Engineer: The target is the sulfur carrier protein ThiS from Actinomycetes: MNDTKAPLILNGQAEAHAELSVLELIRRETGLALGADGRTAEGTSPGLAAAVNDEVVPRSAWAGTPLQPGDRIELLSAVQGG

The starting antibody Fv, numbered sequentially along each chain, is: VH: QVQLQESGPGLVKPSETLSLTCTVSGFLDRLHYIHWVRQAPGKGLEWLGVINSLGVPAYNTPFTSRLTISVDTSKNQFSLKLSSVTAADTAVYYCAREGFLVIDHWGQGTLVTVSS VL: EIVLTQSPDFQSVTPKEKVTITCRASQSVGTYLHWYQQKPDQSPKLLIKHASTRESGIPSRFSGSGSGTDFTLTINSLEAEDAATYYCQQSNSLPWTFGQGTKLEIK

Analyst: Every structure, gain, loss and tie here is computed rather than measured.

Engineer: If the binder carries VH p.Tyr59Thr, does its binding get stronger?

Analyst: No, it is predicted to weaken, so the starting design remains the running best. Tyrosine and threonine at this CDR-H2 position both only graze target Ala41, so the contacts don't explain the loss.

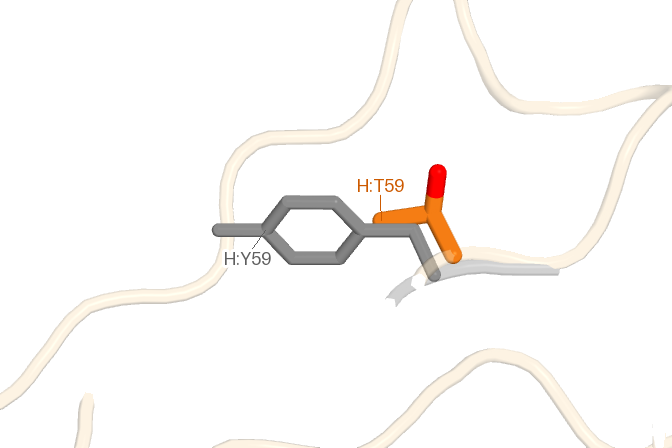
VH p.Tyr59Thr, with the old side chain gray and the new one orange; target residues, otherwise blue, are too distant to appear. In every panel, a dashed line is a polar contact in that particular model; the text goes by what most predictions agree on, which may be fewer bonds.

Engineer: Does VL p.Ser91Arg gain or lose affinity compared with the running best?

Analyst: It loses a great deal of predicted affinity and is dropped. VL Ser91 in CDR-L3 makes a backbone-to-backbone hydrogen bond with target Ala36, whereas the arginine variant cannot be placed reliably on the target. A long, charged side chain may not fit there.

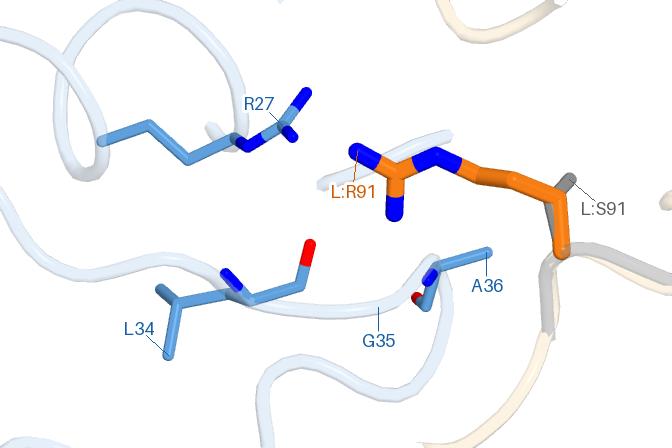
VL p.Ser91Arg laid onto the earlier design's pose, with target Arg27, Leu34, Gly35 and Ala36.

Engineer: What is the expected affinity change for VH p.Ala58Phe + p.Tyr59Ile?

Analyst: A predicted decrease, so neither is kept. In CDR-H2, VH Ala58 skims target Ala33 and Ala41, while phenylalanine rests against Ala41. Isoleucine loses the tyrosine's faint contact with that residue. Elsewhere, VH Leu101 picks up target Arg27 and VH Tyr33 loses target Ala33. Either mutation could be responsible.

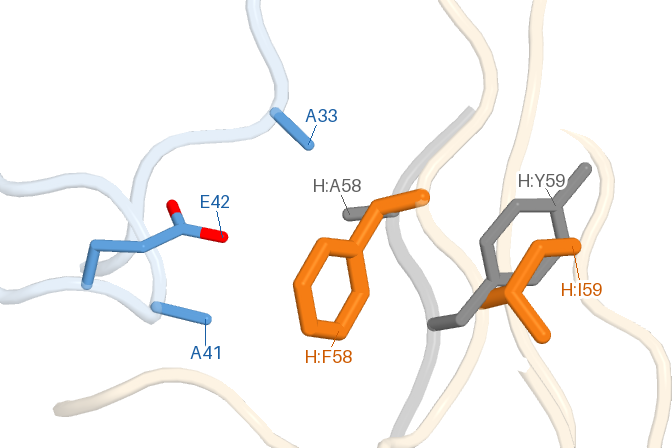
VH p.Ala58Phe + p.Tyr59Ile, with target Ala33, Ala41 and Glu42.

Engineer: What's the verdict on VH p.Tyr33Phe?

Analyst: Favourable: predicted binding improves, making this the running best. The CDR-H1 tyrosine lies against target Arg27 and Ala33 and hydrogen-bonds to the backbone of Leu32. Phenylalanine gives up that bond but packs against all three and Gly31, and VH Asn52 also settles against target Gly31. Removing the hydroxyl probably lets the ring sit more snugly along this loop.

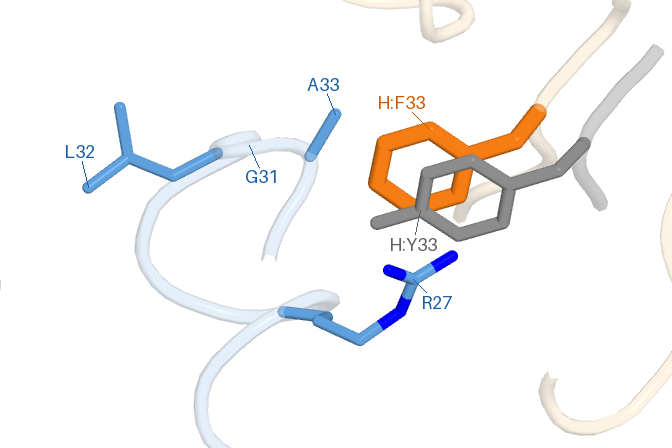
VH p.Tyr33Phe, with target Arg27, Gly31, Leu32 and Ala33.

Engineer: Can VH p.Leu101Tyr out-bind the running best?

Analyst: No, it is predicted to fall far short, so leucine stays. This CDR-H3 leucine nestles against target Leu23, Gly35 and Ala36. Tyrosine loses Gly35 and reaches the target's helix residues Glu24 and Arg27. Despite that wider reach, its rigid ring and polar tip may fit poorly in a space suited to leucine.

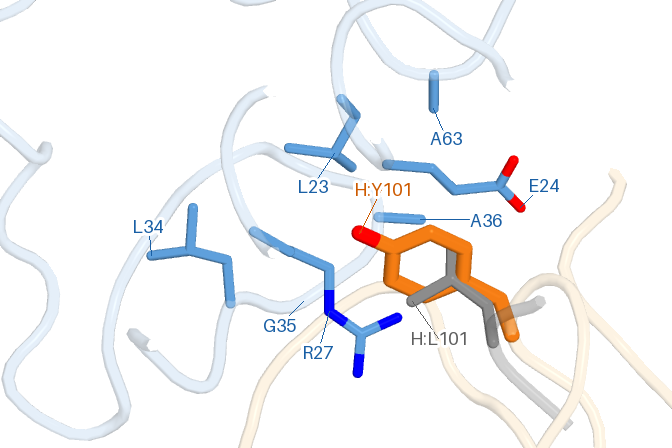
VH p.Leu101Tyr, with target residues including Leu23, Glu24, Arg27, Gly35 and Ala36.

Engineer: If the binder carries VH p.Ser53Leu, does it bind more strongly?

Analyst: Yes, modelled binding strengthens, and this becomes the running best. Neither residue at this CDR-H2 position keeps a steady contact with the target, but VH Val50 now packs against target Ala33. The benefit may be indirect, perhaps through a shift in the binder's loop.

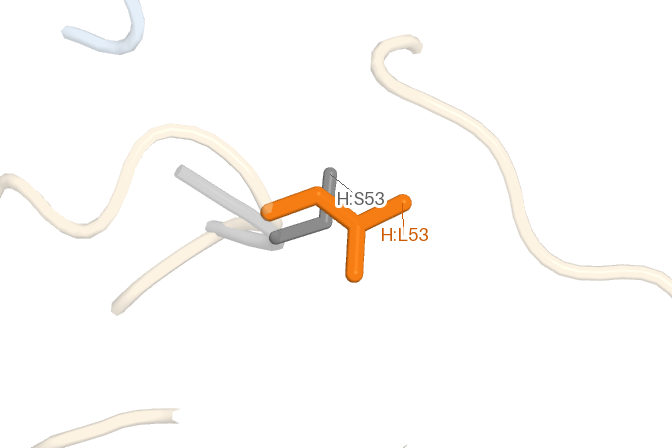
VH p.Ser53Leu, with no target residue near enough to draw.

Engineer: Explain whether VH p.Val50Phe + p.Phe100His gains or loses affinity.

Analyst: It loses predicted affinity, and both are discarded. At VH position 50, phenylalanine meets target Ala33 as valine does. In CDR-H3, histidine keeps the old ring's packing against target Glu24 and adds a hydrogen bond to it. However, VH Phe33 loses target Ala33 and VH Leu101 loses target Gly35. Disturbed neighbours may outweigh the new bond, though neither mutation is tested alone.

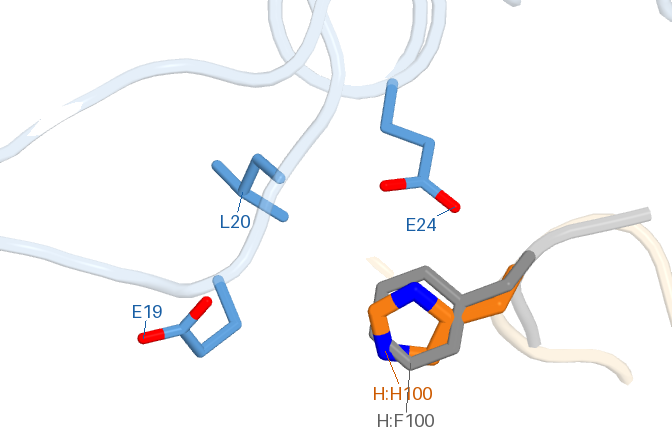
VH p.Phe100His, with target Glu19, Leu20 and Glu24.

Engineer: What affinity change is expected for VH p.Val56Pro + p.Phe100Lys?

Analyst: A computed increase, so both join the running best. VH Val56 in CDR-H2 only brushes target Thr30, Gly31 and Leu32, whereas proline packs against Leu32. Lysine retains the phenylalanine's contact with target Glu24 and hydrogen-bonds to the backbone of Glu19. A flexible, positive side chain plausibly suits that acidic patch, but the credit belongs to the pair.

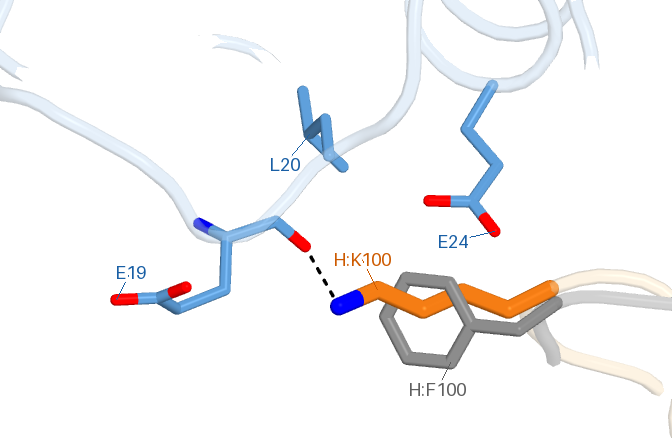
VH p.Phe100Lys, with target Glu19, Leu20 and Glu24.

Engineer: What's the verdict on VL p.Ser93His?

Analyst: Neutral. Predicted binding is about the same, and serine stays. Both residues hydrogen-bond from CDR-L3 to target Asp37, so the larger polar side chain seems to do the same job.

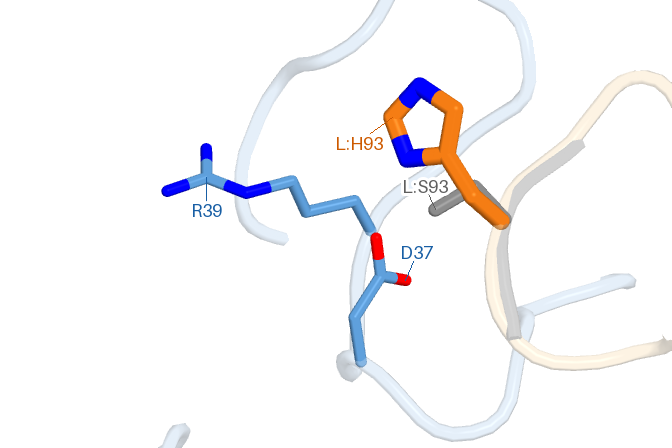
VL p.Ser93His, with target Asp37 and Arg39.

Engineer: Can VH p.Pro56Arg + p.Tyr59Asn out-bind the running best?

Analyst: No, the prediction is a tie, and neither is adopted. Arginine keeps proline's contact with target Leu32, adds Gly31 and hydrogen-bonds to the backbone of Thr30. Asparagine, like tyrosine, hardly reaches target Ala41. Both mutations may be neutral, or their effects may cancel.

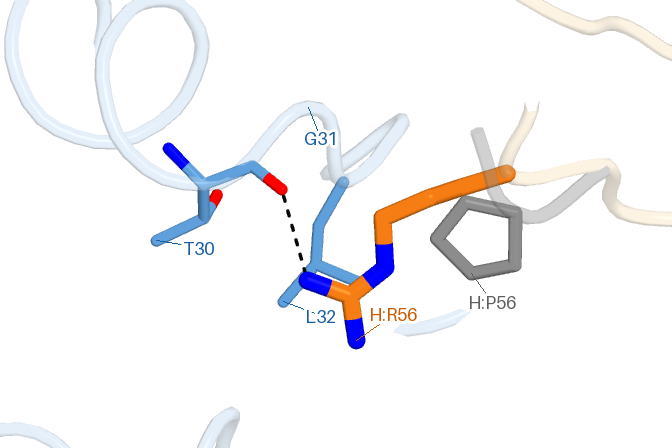
VH p.Pro56Arg, with target Thr30, Gly31 and Leu32.

Engineer: With VH p.Pro56Thr, does binding get stronger?

Analyst: No, it is expected to stay about the same, so proline remains. Threonine trades the packing against target Leu32 for glancing contact with Gly31 and Leu32. That suggests close packing at this position contributes little.

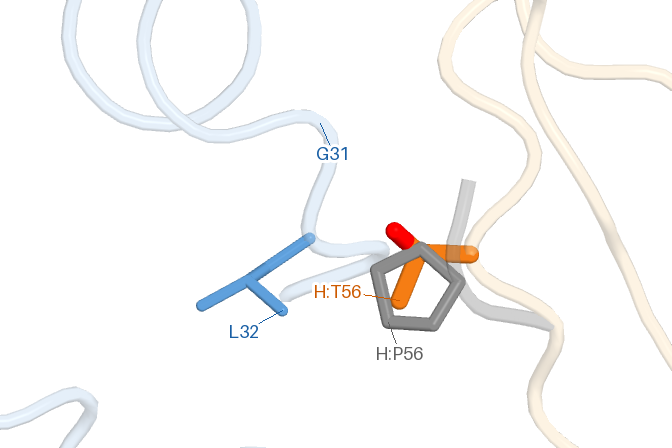
VH p.Pro56Thr, with target Gly31 and Leu32.

Engineer: Does VL p.Ser91Ile gain or lose affinity against the running best?

Analyst: Neither; predicted affinity is conserved, and serine is retained. Isoleucine preserves the backbone hydrogen bond with target Ala36, although VH Leu101 loses target Gly35. A main-chain bond can survive a side-chain swap, so arginine's earlier trouble probably reflects its length or charge.

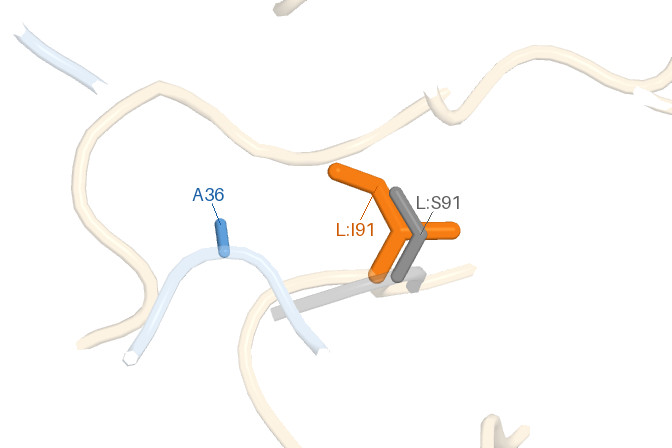
VL p.Ser91Ile, with target Ala36.

Engineer: What is the expected affinity change for VH p.Asn52Ser + VL p.Tyr32His?

Analyst: None to speak of in the prediction, so the running best stands. Serine keeps asparagine's packing against target Gly31 and adds a hydrogen bond to its backbone. In CDR-L1, histidine leans on target Ala36 just as tyrosine does. Together, the smaller residues appear to cover much the same ground.

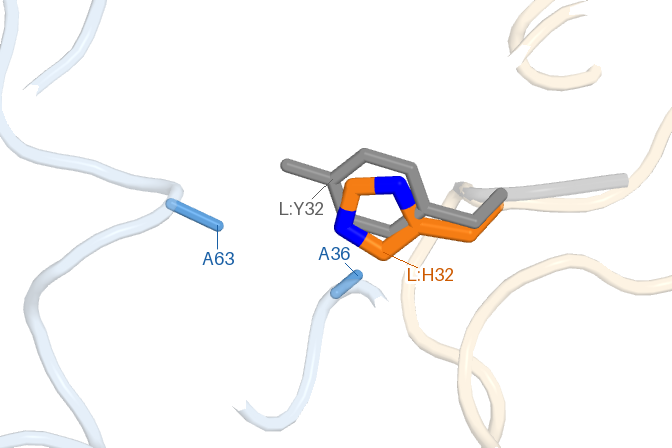
VL p.Tyr32His, with target Ala36 and Ala63.

Engineer: What's the verdict on VL p.Asn92Leu + p.Leu94Ile?

Analyst: Neutral. Modelled binding is essentially unchanged, and this CDR-L3 pair is left out. VL Leu92 keeps asparagine's backbone hydrogen bonds with target Ala36 and Asp37 and adds packing against both. VL Leu94 spans target Ala33, Leu34, Thr40 and Ala41, while isoleucine, branching nearer the backbone, holds only Ala41. A gain at one site may offset a loss at the other.

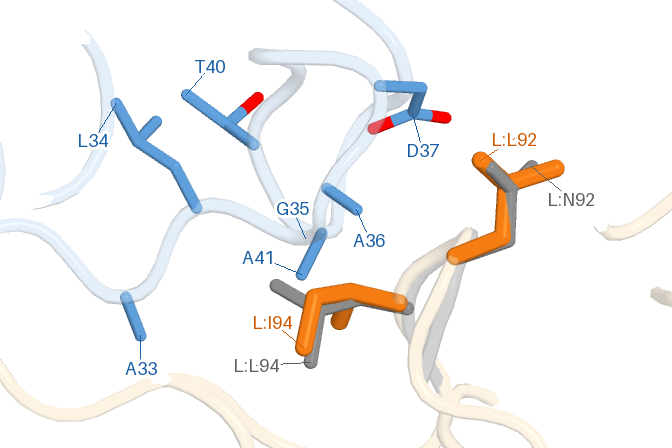
VL p.Asn92Leu + p.Leu94Ile, with target residues including Ala33, Leu34, Ala36, Asp37, Thr40 and Ala41.

Engineer: Can VL p.Asn92Tyr out-bind the running best?

Analyst: No, it ties in predicted binding, so asparagine stays. Tyrosine preserves the backbone bonds with target Ala36 and Asp37 and adds packing against both. Extra packing here seems to bring little, which also weakens the idea of offsetting effects in the previous trial.

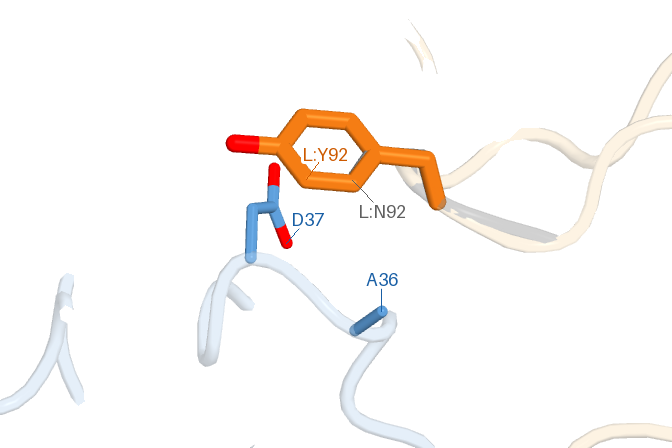
VL p.Asn92Tyr, with target Ala36 and Asp37.

Engineer: Which design is best overall?

Analyst: The one carrying VH p.Tyr33Phe + p.Ser53Leu + p.Val56Pro + p.Phe100Lys, with VL unchanged. It is predicted to bind far better than the start, with a confidently modelled interface: VH: QVQLQESGPGLVKPSETLSLTCTVSGFLDRLHFIHWVRQAPGKGLEWLGVINLLGPPAYNTPFTSRLTISVDTSKNQFSLKLSSVTAADTAVYYCAREGKLVIDHWGQGTLVTVSS VL: EIVLTQSPDFQSVTPKEKVTITCRASQSVGTYLHWYQQKPDQSPKLLIKHASTRESGIPSRFSGSGSGTDFTLTINSLEAEDAATYYCQQSNSLPWTFGQGTKLEIK

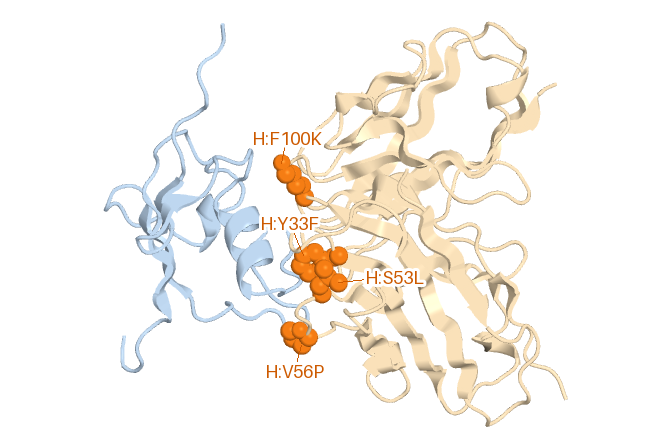
The whole final complex, with the target pale blue, the binder pale orange and the side chains that differ from the start as orange spheres.

Engineer: What does this target want from a binder?

Analyst: The predictions favour close nonpolar packing along the target's helix and following loop. That means phenylalanine over tyrosine at VH 33, against target Arg27 and Gly31 to Ala33, and leucine at VH 101, against target Leu23, Arg27, Gly35 and Ala36. Leucine at VH 53 helps, apparently indirectly. VH Lys100, beside target Glu19 and Glu24, is favoured together with VH Pro56, though threonine serves about as well as that proline.

The final model also has salt bridges from VH Glu98 to target Arg27 and from VH Arg30 to target Glu29, neither tested by mutation. VL 91 and 92 hold target Ala36 and Asp37 through the backbone and accept some larger side chains without benefit. VL 93 offers a hydrogen-bonding side chain to target Asp37, and VL 94 supplies aliphatic packing.

The predictions most strongly disfavour arginine at VL 91 and tyrosine at VH 101. They also argue against VH p.Tyr59Thr and the pairs VH p.Ala58Phe + p.Tyr59Ile and VH p.Val50Phe + p.Phe100His, both of which cost VH 33 its contact with target Ala33.